# Tuning a minibinder against a tail assembly chaperone

The starting design is a 94-residue minibinder that sets three helices against a bacterial tail assembly chaperone.

Target: MSTNVKPIATINGKKYPLVFGFKFLNEINALKPDVEEVDGFVQLIGGLQDGDAFAFQKLMHAALITYDDLTTKEIDDYLETSEEALTLFENFISFLEQAPLTALRTKKALEAIKKIMAYMEQIQANQQETIA

Starting binder: SKLSKKEIIKKARKQLEENVEKFMKQIGKKYKEKAEKIVKKYKKKYERALKEYEEDEEDDEEIYEKYMRKLYNIMKKLFILLFFLIELEEEEEQ

Structure prediction before any mutation:
Amino acid sequence: MSTNVKPIATINGKKYPLVFGFKFLNEINALKPDVEEVDGFVQLIGGLQDGDAFAFQKLMHAALITYDDLTTKEIDDYLETSEEALTLFENFISFLEQAPLTALRTKKALEAIKKIMAYMEQIQANQQETIA
Amino acid sequence: SKLSKKEIIKKARKQLEENVEKFMKQIGKKYKEKAEKIVKKYKKKYERALKEYEEDEEDDEEIYEKYMRKLYNIMKKLFILLFFLIELEEEEEQ
Repeated sequence: MSTNVKPIATINGKKYPLVFGFKFLNEINALKPDVEEVDGFVQLIGGLQDGDAFAFQKLMHAALITYDDLTTKEIDDYLETSEEALTLFENFISFLEQAPLTALRTKKALEAIKKIMAYMEQIQANQQETIA
Repeated sequence: SKLSKKEIIKKARKQLEENVEKFMKQIGKKYKEKAEKIVKKYKKKYERALKEYEEDEEDDEEIYEKYMRKLYNIMKKLFILLFFLIELEEEEEQ
């Protein structure tokens, strides 16, 4: 199945391409070398996989931060009411995987989540065997 | 199946420490300081959850499962972050 969904939000009749540049990275703290930037990015990716609307909200605000003519309220209203927003939600990880500045980190976050989920299942299985 | 609450807490501490040590051995110089700060943050959360479990006067199955799930989630988040740093550093140093 083809994923031809474009990273564009139509808000109040105007098209706003999502921007995954340095302003986006700064907004989600991906450029600063502290605990919060790593914790936040990986949690946002995990949140997208889990359908967490607040993770999606944060990412959309960051992807639209460059536009001076959009308010927080306008973005939130769009996210709460638009069928287009649901499509963006479902494809957001794909957008991050294709964008030059986020592709590597997104790929590695997905790999880490997958591998650790399997690792944790083995830890849990060993605990259940001991208890049973 | 017959472990006391104190034995469960000791086992949980050892489990976290052994796994953290395993992941930290794989962290190179670039991310070592960041990884240490992450470990400190999550060890604090883990110890807080263990204290709450120890101090909870109820000891039924529901309470046990509540805290074991909390501990599991803290470990999972920590290990994801540490593995992410390991993989990221490896890719950047090709």

Binder helix 3 supplies most of the interface, lying against target Val38, Val42 and the helix bearing target Ile116 and Met120. Helix 1 meets target Tyr119, while helix 2 reaches an acidic patch around target Asp39.

All structures and binding outcomes here are computed, not measured. Each variant is built on the running best, initially the starting design, and compared with it. Residues belong to the binder unless marked as the target's.

## Asn19 to Ala, Lys76 to Gln, Leu81 to Phe

Q: Asn19 hydrogen-bonds to target Tyr119, Lys76 touches target Met117 and Met120, and Leu81 nestles against target Val38, Asp39 and Val42. Do these mutations loosen the hold?

A: Yes, the predicted hold is far weaker. Ala19 loses the hydrogen bond, Gln76 keeps only target Met117, and Phe81 finds no steady partner. Helix 2 also loses its bonds to target Asp39, perhaps because the ring fits poorly nearby.

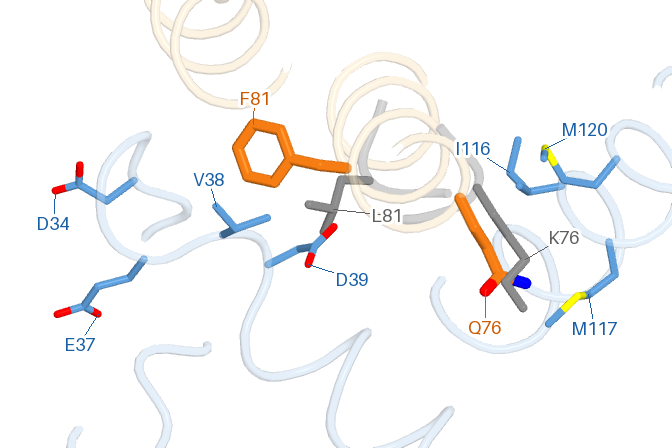
Lys76 to Gln and Leu81 to Phe near target Val38 and Met117, with old side chains gray, new ones orange and target residues blue. These views use one predicted model apiece and draw its polar contacts as dashes; the description keeps to bonds found in a majority of the models.

## Met75 to Ile, Ile80 to Met

Q: On helix 3, Met75 touches target Met120, and Ile80 meets target Ile113 and Ile116. Does binding go up, down or stay flat?

A: Sharply down, in the prediction, with no reliable placement of the binder. Both swaps stay hydrophobic, suggesting that shape matters here.

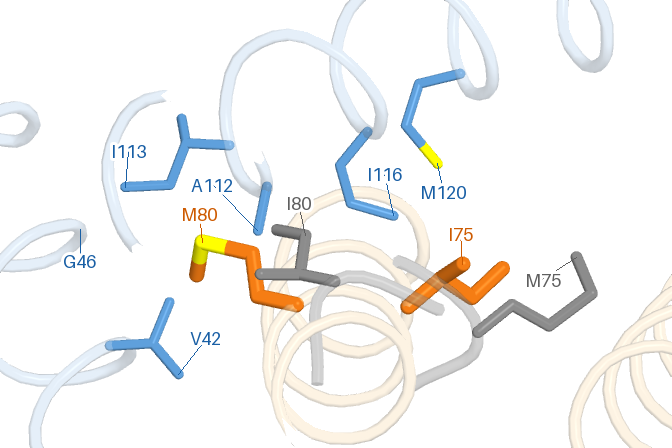
Met75 to Ile and Ile80 to Met near target Ile113, Ile116 and Met120.

## Phe79 to Trp, Ile80 to Ser

Q: Phe79 covers target Ile116, Tyr119 and Met120, beside Ile80 on the target's isoleucines. Is this change neutral?

A: No, it is predicted to be very detrimental, and the binding position becomes uncertain. Tryptophan may crowd the patch, or serine may leave it uncovered.

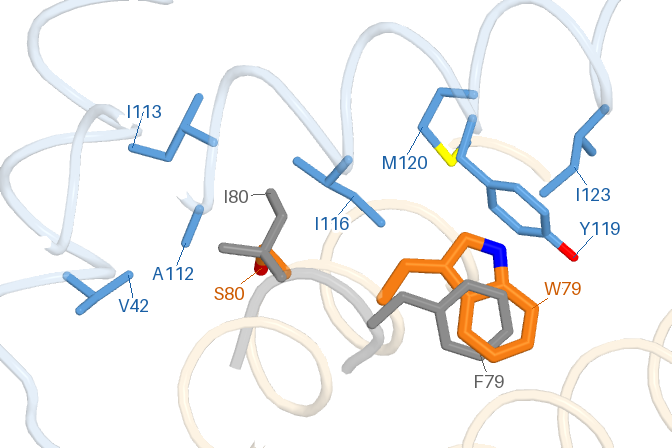
Phe79 to Trp and Ile80 to Ser near target Ile116 and Tyr119.

## Lys11 to Gln, Asn19 to Ser, Phe23 to Met

Q: On helix 1, Lys11 grazes target Thr130, Asn19 bonds to target Tyr119, and Phe23 touches target Ile116 and Tyr119. Is the trio a help, a hindrance or neither?

A: A large predicted hindrance. Ser19 keeps the hydrogen bond, but Met23 loses target Ile116, and Gln15 its bond to target Gln127. New salt bridges on helix 3 apparently cannot compensate.

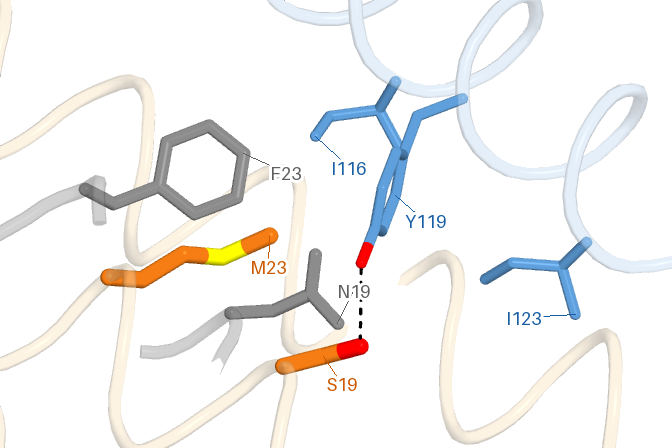
Asn19 to Ser and Phe23 to Met near target Ile116 and Tyr119.

## Tyr72 to Met, Met75 to Tyr, Glu92 to Phe

Q: Tyr72 and Met75 share target Met120, while Glu92 skims target Leu104. Does this variant strengthen binding?

A: No, computed binding is much weaker. Without a dependable model of the complex, contacts cannot explain why.

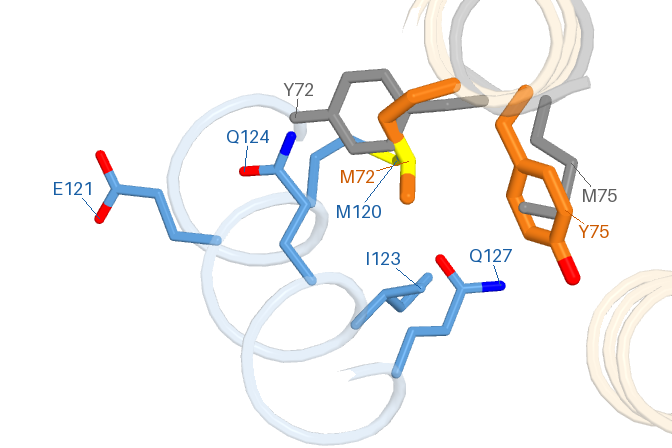
Tyr72 to Met and Met75 to Tyr near target Met120 and Gln124.

## Gln15 to Leu, Phe84 to Tyr

Q: Gln15 hydrogen-bonds to target Gln127, and Phe84 sits among target Val38, Val42, Arg105, Lys108 and Ala109. Is binding increased, decreased or unchanged?

A: About unchanged, as modelled, so neither mutation is kept. Leu15 trades its hydrogen bond for packing against target Ile123 and Gln127, possibly an even exchange. Tyr84 fills the same site, minus target Arg105.

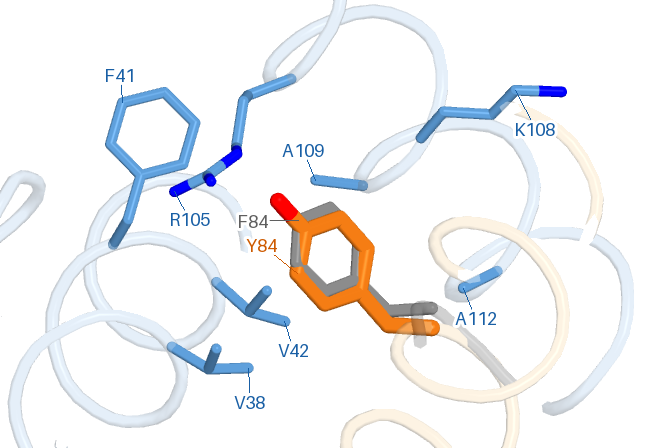
Phe84 to Tyr near target Val38, Val42 and Lys108.

## Lys76 to Ser, Phe79 to Met

Q: Lys76 and Phe79 both lean on target Met120 and its neighbors. Does replacing them reduce the hold?

A: No, the predicted hold is similar, and the running best stays. Ser76 keeps only target Met120 and Met79 only target Ile116, while Leu88 gains target Arg105. Flexible, hydrophobic methionine may be a passable substitute for the ring.

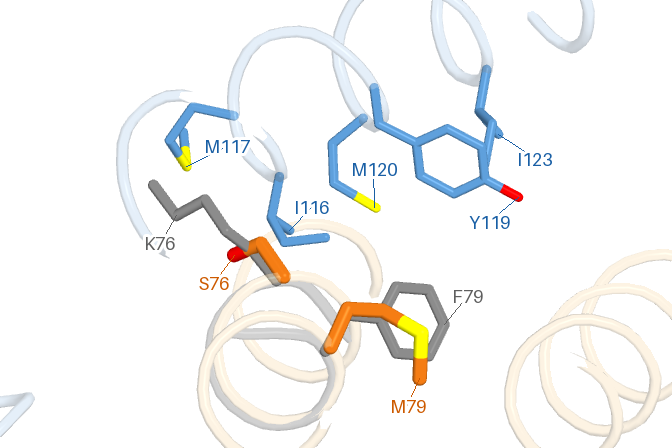
Lys76 to Ser and Phe79 to Met near target Ile116 and Met120.

## Gln15 to Val, Lys34 to Leu, Phe83 to Glu

Q: Gln15 bonds to target Gln127. Lys34, on helix 2, touches the target's Pro33 loop and pairs with its Glu37. Phe83 lies on target Ala112, Lys115 and Ile116. Up, down or flat?

A: Up, by prediction, making this the running best. Glu83 preserves the packing and adds a salt bridge to target Lys115. Leu34 gives up its salt bridge but reaches target Val35, and Val15 makes little contact. The new charge pair plausibly helps, though no mutation is tested alone.

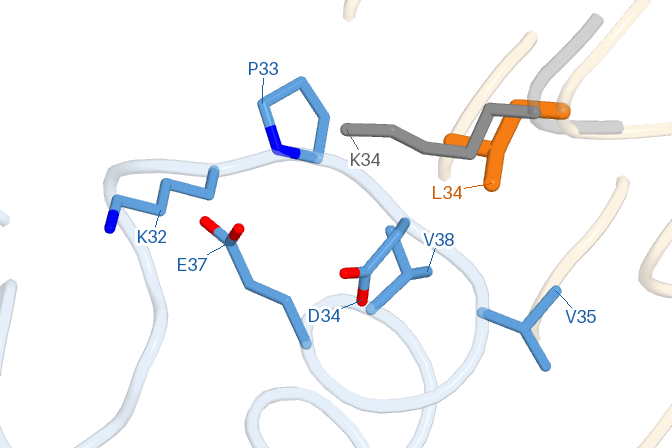
Lys34 to Leu near target Pro33, Asp34 and Val35.

## Asn19 to Phe, Ile80 to Leu

Q: Asn19 hydrogen-bonds to target Tyr119, and Ile80 touches target Ile113 and Ile116. Is this pair neutral?

A: No, it is detrimental in the model. Both new side chains reach more neighbors, but the hydrogen bond disappears and Phe79 loses target Ile116 and Tyr119. The added contacts may come at the expense of better ones.

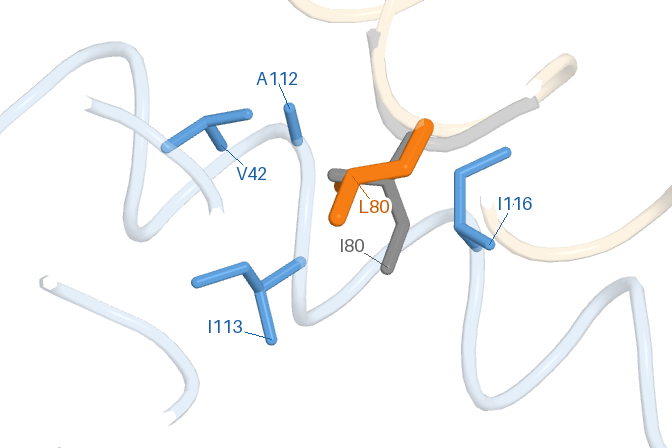
Ile80 to Leu near target Val42, Ile113 and Ile116.

## Glu83 to Val, Glu87 to Arg, Leu88 to Ile

Q: Both glutamates pair with target Lys115, and Leu88 rests on target Leu104 and Arg105. Help, hindrance or neither?

A: A major computed hindrance, with no trustworthy bound arrangement. Removing acids and adding a positive charge probably suits this lysine-bearing stretch badly.

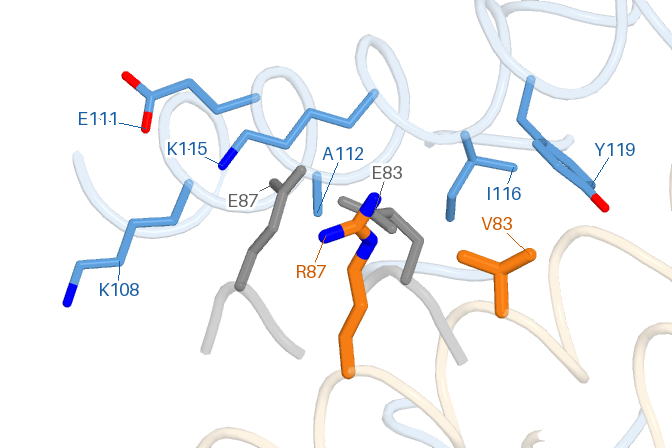
Glu83 to Val and Glu87 to Arg near target Lys108 and Lys115.

## Lys37 to Met, Glu87 to Leu

Q: Lys37 hardly reaches target Val35. Glu87 touches target Lys108 and pairs with target Lys115, but sits near target Glu111. Do these mutations strengthen binding?

A: Yes, predicted binding strengthens, and both carry forward. Met37 settles onto target Val35, and Leu87 against target Lys108, Glu111 and Ala112. Better packing and relief of like-charge repulsion may outweigh the lost salt bridge.

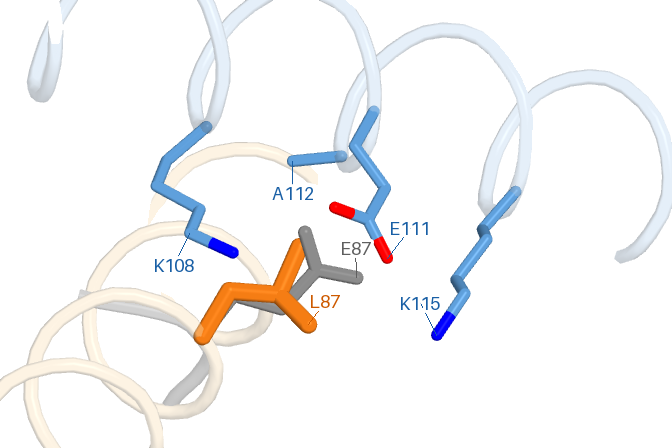
Glu87 to Leu near target Lys108, Glu111 and Ala112.

## Ala12 to Val, Phe84 to Tyr

Q: Ala12, on helix 1, has no steady contact, while Phe84 spans the site between target Val42 and Lys108. Is binding increased, decreased or unchanged?

A: Increased, as computed, giving a new running best. Tyr84 keeps the same neighbors, Val12 brushes target Gln127 and Ile131, and Leu3 gains target Ile131. Tyr84 appeared earlier in a neutral variant, so the benefit may involve Val12 or the changed background.

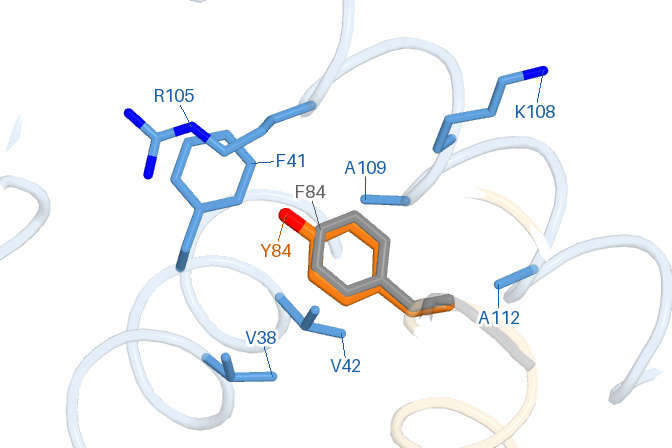
Phe84 to Tyr near target Val42, Arg105 and Ala109.

## Asn19 to Leu, Lys41 to His

Q: Asn19 bonds to target Tyr119, and Lys41 forms salt bridges with target Glu36 and Asp39. Does this variant reduce the hold?

A: Yes, the modelled hold is reduced. Leu19 touches target Ile123 and His41 target Val38, but this packing seems a poor replacement for matched polar partners.

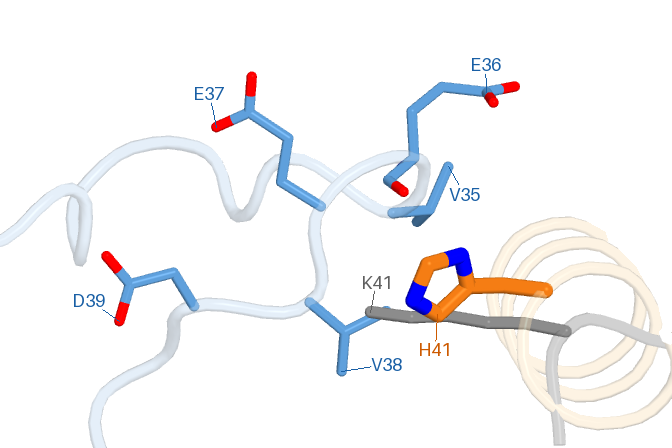
Lys41 to His near target Glu36, Val38 and Asp39.

## Phe79 to Arg, Tyr84 to Phe, Leu85 to Phe

Q: Phe79 covers the patch around target Ile116, while Tyr84 and Leu85 share target Val38. Up, down or flat?

A: Far down, in a prediction that cannot place the binder reliably. Earlier designs tolerate Phe84, so suspicion falls on arginine's charge in a hydrophobic patch or the bulk of Phe85.

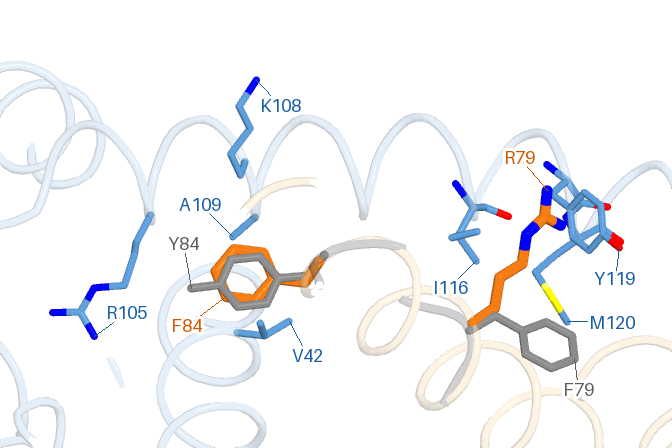
Phe79 to Arg and Tyr84 to Phe near target Val42 and Ile116, with the variant laid onto the earlier design's pose.

## Leu3 to Arg, Tyr84 to Glu

Q: Leu3, in a loop, touches target Ile131, and Tyr84 lies between target Val42 and Lys108. Is introducing these charges neutral?

A: No, it is expected to be highly detrimental. The binder shifts, Glu84 bonds to the backbone of target Phe41 and Val42, and Arg3 makes little contact. Helix 2 loses its bonds to the target's acidic side chains, suggesting that the ring helps position the binder.

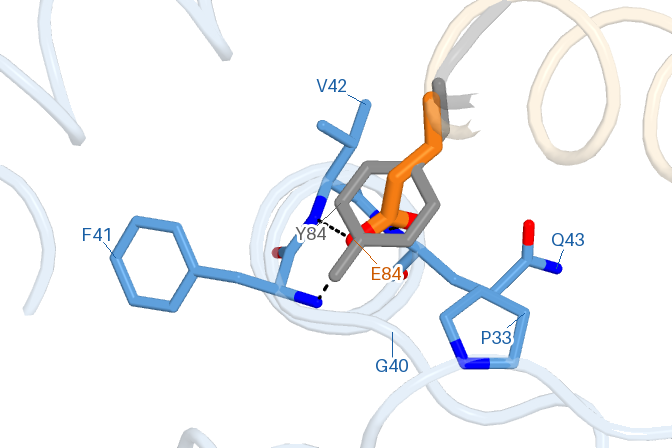
Tyr84 to Glu near target Phe41 and Val42, with the old binder laid onto the new pose.

## Ile38 to Gly, Lys76 to Ile, Tyr84 to Ser

Q: Binder Ile38 touches target Val35 and Val38, Lys76 lies on target Met117 and Met120, and Tyr84 fills the site beside target Val42. Help, hindrance or neither?

A: A severe predicted hindrance. Ile76 retains its partners, but Gly38 and Ser84 scarcely reach the target, probably leaving gaps against its valines.

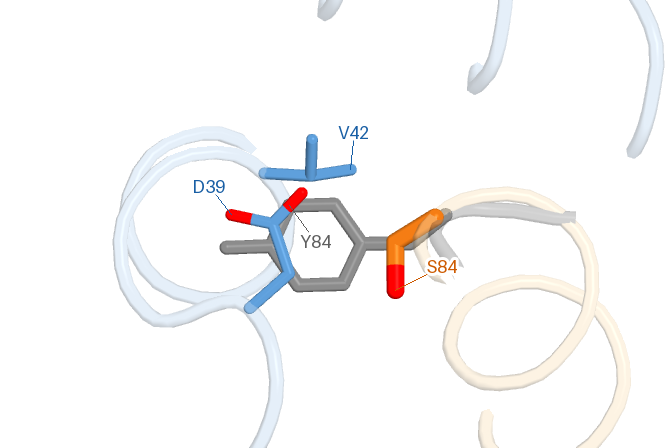
Tyr84 to Ser near target Asp39 and Val42, with the old binder laid onto the new pose.

## Met37 to Ile, Met75 to Val, Phe79 to Ile

Q: Met37 touches target Val35, Met75 target Met120, and Phe79 target Ile116, Tyr119, Met120 and Ile123. Do branched replacements strengthen binding?

A: No, computed binding weakens. Ile37 and Val75 keep their partners, while Ile79 retains only target Ile116. Met79 does the same in an earlier neutral variant, so lost contacts alone cannot explain this. Branching near the backbone may suit these helices poorly.

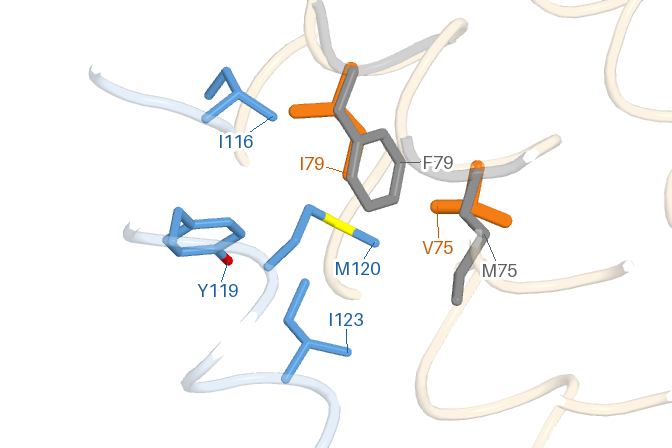
Met75 to Val and Phe79 to Ile near target Ile116 and Met120.

## Tyr72 to Phe, Ile80 to Phe, Leu87 to Gly

Q: Tyr72 meets target Met120 and Gln124, Ile80 target Ile113 and Ile116, and Leu87 the surface around target Glu111. Is binding increased, decreased or unchanged?

A: Greatly decreased, as modelled. Both phenylalanines gain neighbors, but Gly87 loses nearly all contact. Glycine may also loosen helix 3, and Phe80 may crowd its site.

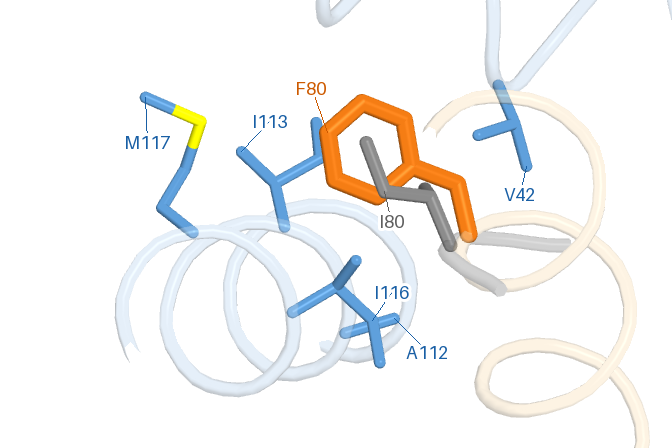
Ile80 to Phe near target Ile113, Ile116 and Met117.

## Phe23 to Val, Glu83 to Asp

Q: Phe23 rests on target Ile116 and Tyr119, and Glu83 pairs with target Lys115. Does shortening both reduce the hold?

A: Yes, the predicted hold drops steeply. Asp83 keeps the salt bridge with less packing, Val23 loses steady contact, and Asn19 and Met75 also shed packing. Reach appears to matter as well as chemistry.

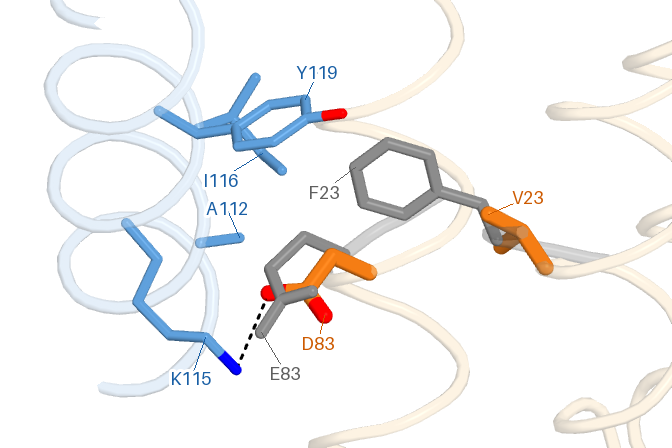
Phe23 to Val and Glu83 to Asp near target Lys115, Ile116 and Tyr119.

## What this target wants

The overall best is the variant that adds Ala12 to Val and Phe84 to Tyr. It also carries Gln15 to Val, Lys34 to Leu, Lys37 to Met, Phe83 to Glu and Glu87 to Leu. Its interface is confidently modelled, and it is predicted to bind far better than the start.

Final binder: SKLSKKEIIKKVRKVLEENVEKFMKQIGKKYKELAEMIVKKYKKKYERALKEYEEDEEDDEEIYEKYMRKLYNIMKKLFILLEYLILLEEEEEQ

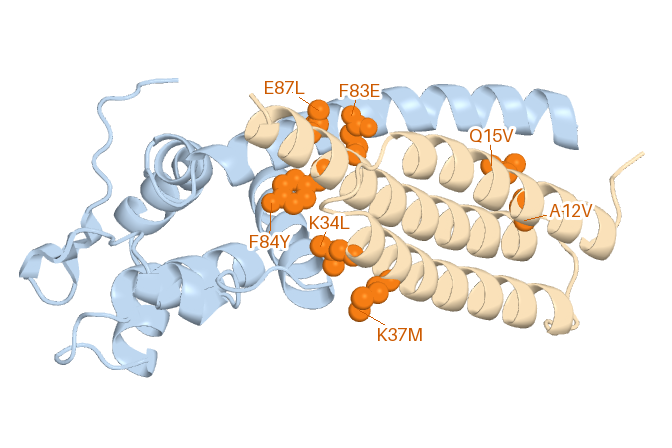
The final complex, with the target pale blue, the binder pale orange and side chains that differ from the start as orange spheres.

The predictions favor a hydrophobic center: Phe23, Met75, Phe79 and Ile80 against the target helix around Ile116 and Met120, with binder Ile38, Leu81 and an aromatic ring at 84 against the target's valines. At the edges, they favor leucine at 34 and 87 and methionine at 37.

Polar residues are favored where they have a partner: Asn19 with target Tyr119, Lys41 and Tyr42 with the acidic patch, and Glu83 with target Lys115.

Because the mutations come in groups, single-position lessons remain inferences. Still, the predictions argue against shrinking 23, 38 or 84, placing charge at 79 or 84, putting arginine or glycine at 87, and replacing Asn19 or Ile80.